User: What is the target, and where does the binder sit?

Reply: It is a DUF4189 domain-containing protein from an unclassified Rhodanobacter, possibly just one domain. The small helical binder starts out lying across several loops and neighbouring strands. Every structure and binding outcome here is computed, not measured.

User: These are the sequences.

Target: MNHCTVKAWSLLALLFLVSSPIKAQTHPCGAGPGPGEVQVGESPGGNGLAPTPMCNWTNGNQSQGPLRPPMHWTTQWGAIATDGAKGILGAVTNLAGKDLAQQSALAECQAKGGLQCKIQIAYDNECAAMVVGDNGFNANAAASVDKAIELAMKTCTANTANCHVYYSACSKPLLVQ

Starting binder: VLKFYDEETGRLSREILEWIKKQLEKGRIKVVIEYLDRMKDAIYGPEDYMDYEQMRKELRRLQQ

Predicted starting complex, target first:
């Protein structure tokens, strides 16, 4: 009973993999192939346009082949709001929309007692840092926390003394597949 | 214009970064943006995707 069912399931799995629809990986490649591409033809021109080179993705000496699914990344937003006079911060990360992130950061700042809460920064698929010194504060966004801090510290130390990181966070893209 | 030419991070492949540098030295900003737009679905790491997004945002500002 078990050895017959295992063989039948293995054959079904092979047929399922062969029959799976995969989107064609041939795509327009603008002015020609870039890194990891090889030209395989041209699309027809038309309507006053020249033919466009058509490329496949390849992986060096090992072509990927047509059965590789694409990676889908969704955008995630963060925001920082402050009441500078009261030293109050509201911040959020990992929200699907800019307006939602800004409103949520303002709401958190207000819930903490802020009376004049303002958006300091809104950022997507990035990290942010807020740095505070004796005479002010500022925020920057970048691809990493370390880069965001570096930029914020450069601005702060150029303008005032005793600069330090007050807040840092990331809103990283979310892989759907 | 070499803001993404940062070999110490290693977050995008060096082949891609060198190709981008060469295109930007030739003033081919649109070529780079179109390449980045079509390669984004091939990015497997969130940090590499964040580097792509930052570069794309910077290049689009330069096109204005």
């Amino acid at each position: 009973m078990n050895h017959c069912t295992v063989k039948a399931w293995s054959l079904l799995a092979l047929l399922f993999l062969v029959s799976s629809p995969i989107k064609a990986q041939t795509h327009p490649c603008g002015a020609g192939p870039g890194p990891g591409e090889v030209q395989v033809g041209e699309s027809p021109g038309g309507n006053g346009l020249a033919p466009t080179p058509m490329c496949n993705w390849t992986n060096g000496n090992q072509s990927q082949g047509p059965l590789r699914p694409p990676m889908h990344w969704t955008t995630q937003w963060g925001a920082i709001a402050t009441d500078g006079a009261k030293g109050i911060l509201g911040a959020v990360t990992n929200l699907a929309g800019k307006d939602l992130a800004q409103q949520s950061a303002l709401a958190e700042c207000q819930a903490k007692g802020g009376l004049q809460c303002k958006i300091q920064i809104a950022y997507d698929n990035e990290c942010a840092a807020m740095v505070v010194g004796d005479n002010g504060f500022n925020a920057n966004a970048a691809a990493s926390v370390d880069k965001a801090i570096e930029l914020a510290m450069k601005t702060c130390t150029a303008n005032t003394a005793n600069c330090h990181v007050y807040y840092s966070a990331c809103s990283k893209p979310l892989l759907v597949q | 214009v070499l803001k993404f030419y940062d070999e110490e991070t290693g977050r995008l492949s060096r082949e891609i970064l060198e190709w981008i540098k060469k295109q930007l030295e030739k003033g081919r900003i649109k070529v780079v943006i179109e390449y980045l737009d079509r390669m984004k679905d091939a990015i497997y790491g969130p940090e590499d995707y964040m580097d792509y997004e930052q570069m794309r945002k910077e290049l689009r500002r330069l096109q204005q």

In round one, can the binder with replacements V31A and R38V out-bind the starting design?

Reply: No, it is predicted to fall short. Binder position 31 only grazes the target either way. R38, however, forms a salt bridge with target E37 and hydrogen-bonds to the backbone of target C29 and G32. Valine rests against target H27 and W57 but cannot supply those bonds, the likely cost, and the pose shifts.

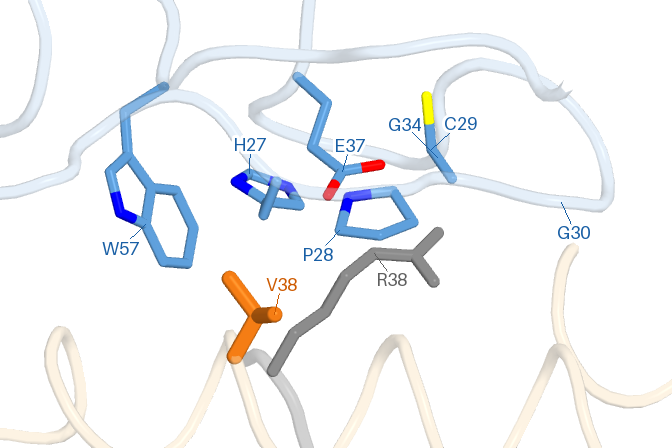
R38V near target C29, E37 and W57, with the old side chain gray, the new one orange and target residues blue. Here and below, any dashes link polar atoms that lie close in one sampled model; only those that persist from model to model count as bonds in the text.

User: Will D6Q with M50Y let the binder engage more strongly?

Reply: No, less strongly, by prediction, and no reliable pose emerges. Binder D6 has no steady contact, whereas M50 nestles among target N125, E126, A143, K172 and P173. A rigid aromatic ring may fit there less well than flexible methionine.

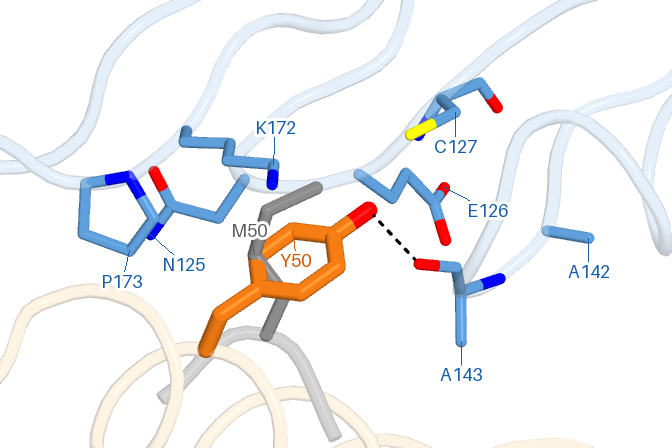
M50Y among target N125, E126, A143, K172 and P173.

User: My colleague thinks D41T with P46V binds more poorly than the incumbent. Is that true?

Reply: Yes, far more poorly in the prediction. Binder D41 touches target P70 and pairs backbones with target M71, while binder P46 lies against target W73. The variant's placement is uncertain, but these beta-branched residues may disturb the turn between the third and fourth helices.

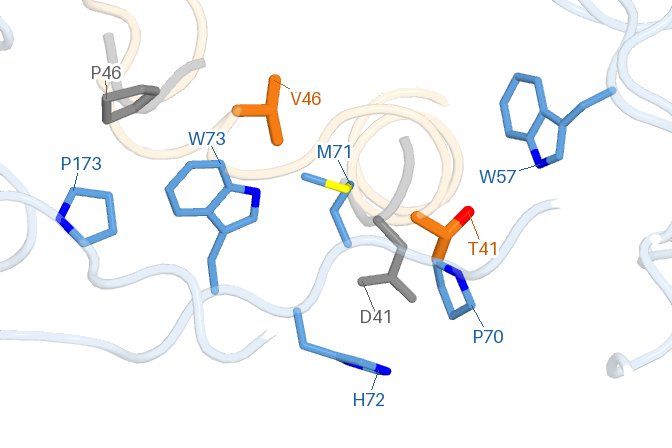
D41T and P46V laid onto the earlier pose, near target P70, M71 and W73.

User: Can the Y44E, E53D variant out-bind the incumbent?

Reply: Yes, it is predicted to, and it becomes the incumbent. In a binder loop, Y44 leans on target R68 and M71. Glutamate keeps the M71 contact and forms a salt bridge with R68, a plausible source of the gain. Binder position 53 remains a negative charge near target D124.

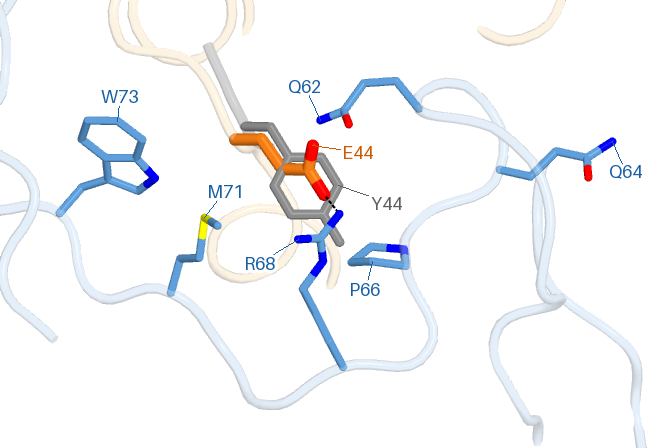
Y44E beside target R68 and M71.

User: Will D41R with M50Y strengthen engagement?

Reply: No, modelled binding is far weaker, with no dependable pose. Both replacements alter contacting positions, D41 by target M71 and M50 by target P173. Tyrosine at 50 again accompanies a loss, though its share cannot be separated from its partner's.

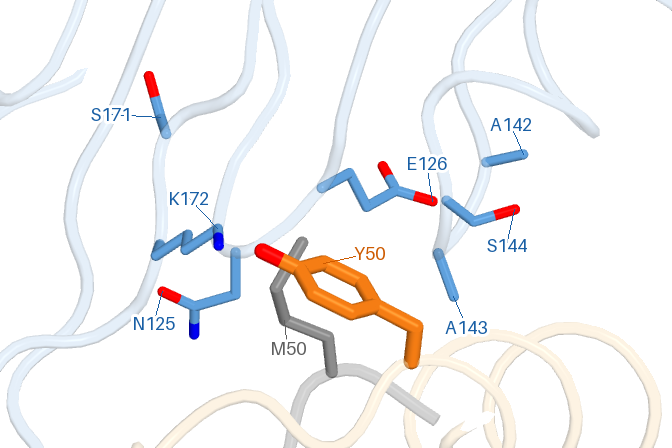
M50Y laid onto the earlier pose, near target N125, E126, A143 and K172.

User: Does Y35D with R38E bind more poorly, as my colleague suspects?

Reply: Yes, predicted binding drops sharply, and the model cannot settle on a pose. Binder Y35 covers target G34, P35 and W57 and hydrogen-bonds to the P35 backbone. Aspartate lacks that broad ring, while glutamate at 38 would probably repel target E37, which arginine attracts.

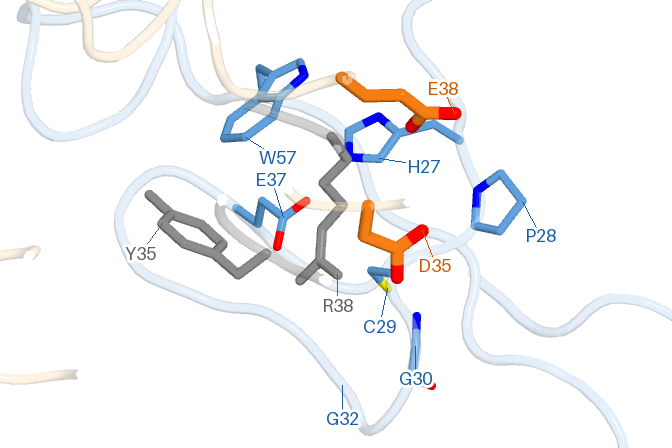
R38E and Y35D laid onto the earlier pose, near target C29, E37 and W57.

User: Can E15D with E34I beat the incumbent?

Reply: No, it falls short in the prediction. Binder E15 rests on target P35 and binder E34 brushes target G30, but neither replacement keeps a steady contact. Aspartate may be too short. The pose shifts, and binder I16 also leaves target P35.

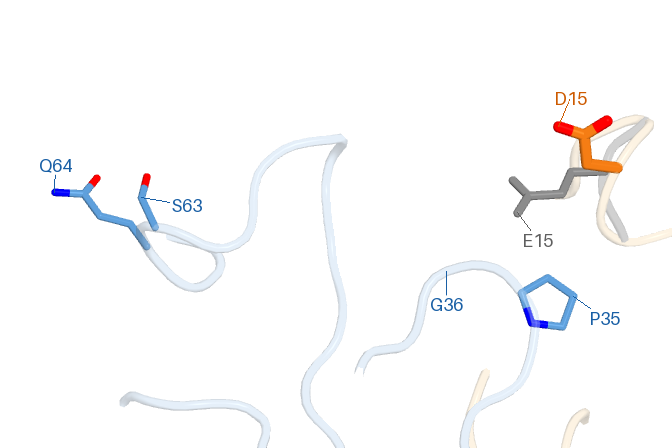
E15D near target P35 and G36.

User: Will E15W with D41E give a stronger hold?

Reply: No, a weaker one is expected. Binder E41 preserves aspartate's contacts with target P70 and M71, but W15 loses target P35. That points tentatively to position 15, where extra bulk does not restore the contact.

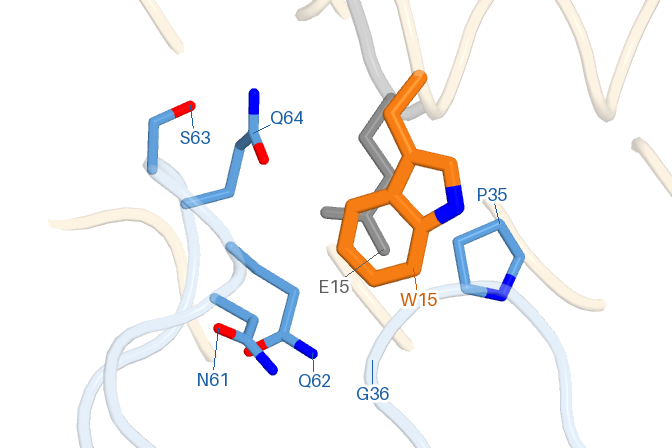
E15W near target P35 and G36.

User: My colleague expects I16A with K57R to bind more poorly. Does it?

Reply: Yes, according to the prediction. Binder A16 still touches target P35, and R57 keeps lysine's salt bridges with target D124 and E126. Elsewhere, the binder's N-terminus gains contacts while its Y35 leaves target W57. Alanine may bury less surface, but the contacts offer no clear explanation.

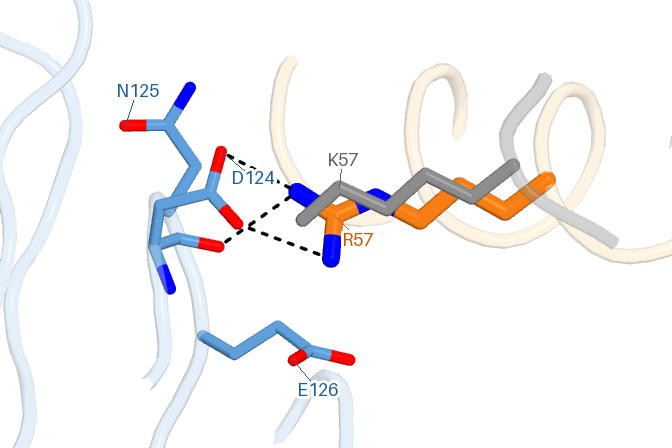
K57R beside target D124 and E126.

User: Can the I43A, Q54T variant out-bind the incumbent?

Reply: Yes, by prediction it can, and both replacements are kept. Binder position 43 bonds to target W73 through its backbone, which alanine preserves. In the fourth helix, Q54 touches target A143, while threonine also reaches A142 and hydrogen-bonds to E126, which may help. Binder A42 and Y49 gain packing as Y35, R38 and D41 lose some, so credit is hard to assign.

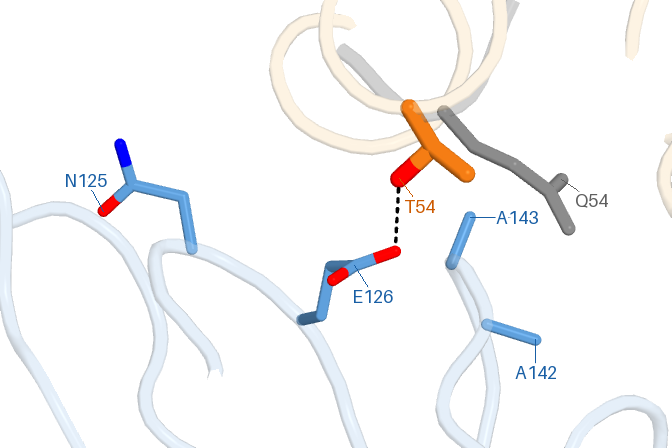
Q54T beside target E126, A142 and A143.

User: Will E7K with M39R let the binder engage more strongly?

Reply: Yes, more strongly in the model, making this the new incumbent. Binder E7 has no steady contact, but lysine hydrogen-bonds to the target A141 backbone and lies against L151. Binder R39 keeps methionine's packing on target W57 and adds a bond to the P35 backbone. Both long side chains combine a greasy stem with a hydrogen-bonding tip. Binder E8 and T9 also engage target K147 and A143, respectively, so a broader interface may explain the gain.

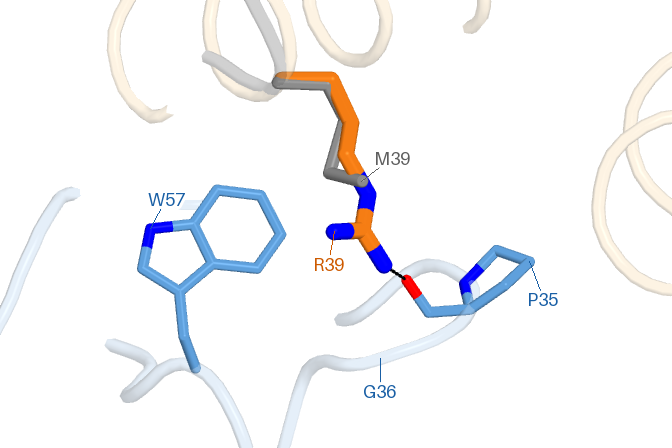
M39R beside target P35 and W57.

User: Is my colleague's hunch true that D6E with V31T weakens binding?

Reply: No, predicted binding is comparable, and the incumbent stays. Binder position 6 trades a backbone hydrogen bond with target K147 for a salt bridge with K154, perhaps an even exchange. Position 31 still only skims target A31.

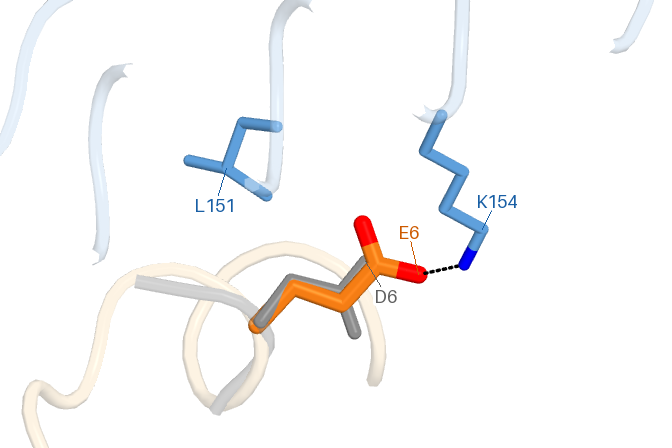
D6E near target L151 and K154.

User: Can R39F with M50E outdo the incumbent?

Reply: No, it is predicted to fall far short. Binder F39 keeps target W57 but cannot hydrogen-bond to P35. E50 forms a salt bridge with target K172 yet gives up methionine's extensive packing. The pose shifts, and binder K7 and E8 lose their grip. The new charge pair apparently cannot repay those losses.

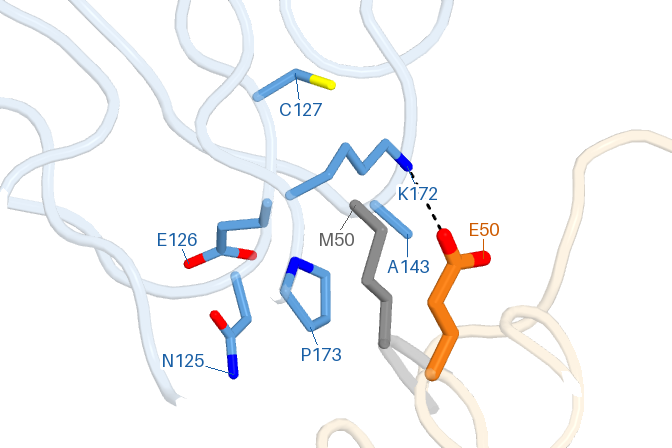
M50E near target E126, A143, K172 and P173.

User: Will T9E with D41A tighten engagement?

Reply: No, computed binding weakens. Binder T9 fits against target A143 and S144, whereas glutamate only grazes K147, and binder E8 loses its bond to that lysine. Position 41 now just brushes target M71 with either side chain, so position 9 is the likelier cause.

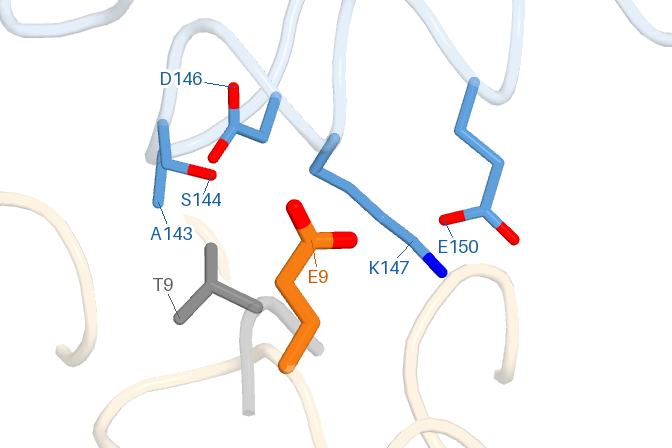
T9E near target A143, S144 and K147.

User: My colleague thinks T9V with E15S binds more poorly. Is that so?

Reply: Yes, much more poorly, the model predicts. Binder V9 has no steady contact despite resembling threonine in size, so the hydroxyl may matter. S15 leaves target P35 and hydrogen-bonds to T52 in a shifted pose. Binder K7, E8 and I16 lose their former contacts too, and neither replacement can be singled out.

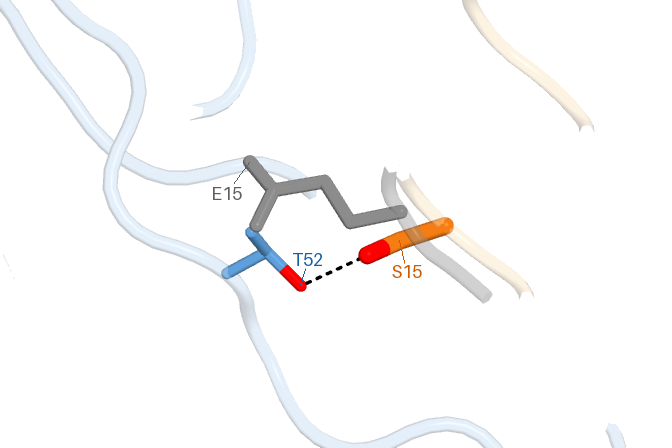
E15S near target T52, with the old binder laid onto the new pose.

User: Which design is best overall?

Reply: The one carrying E7K, M39R, I43A, Y44E, E53D and Q54T. It is predicted to bind far better than the start, with a confidently modelled interface.

Final binder: VLKFYDKETGRLSREILEWIKKQLEKGRIKVVIEYLDRRKDAAEGPEDYMDYDTMRKELRRLQQ

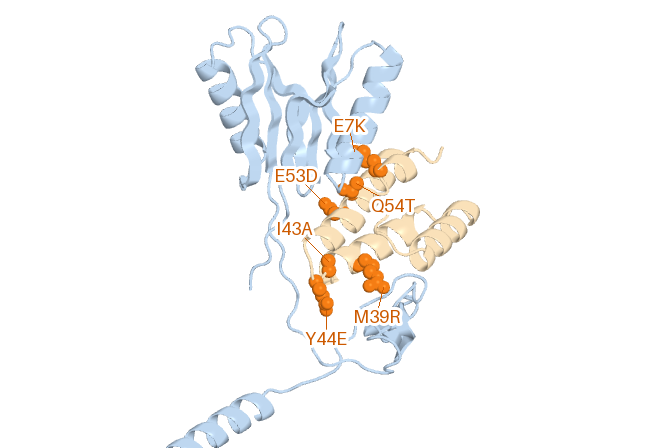
The whole final complex, with the target pale blue, the binder pale orange and side chains that differ from the start as orange spheres.

User: What does this target want from a binder?

Reply: Replacements come in pairs, so single-position preferences are inferences. Around target P35, E37 and W57, the predictions favor binder E15, I16, W19 and Y35 covering the proline, with arginines at 38 and 39 supplying packing and polar bonds. Around target W73 and P173, they favor P46, Y49 and a flexible, hydrophobic M50.

They also favor complementary charges, with binder E44 facing target R68, E47 facing K172 and K57 facing D124. Compact threonines suit binder positions 9 and 54 beside target A143, and lysine at 7 reaches target A141 and L151.

They disfavor losing arginine at 38, putting tyrosine or glutamate at 50, and replacements at 9 or 15 that give up packing, even when a new polar bond appears.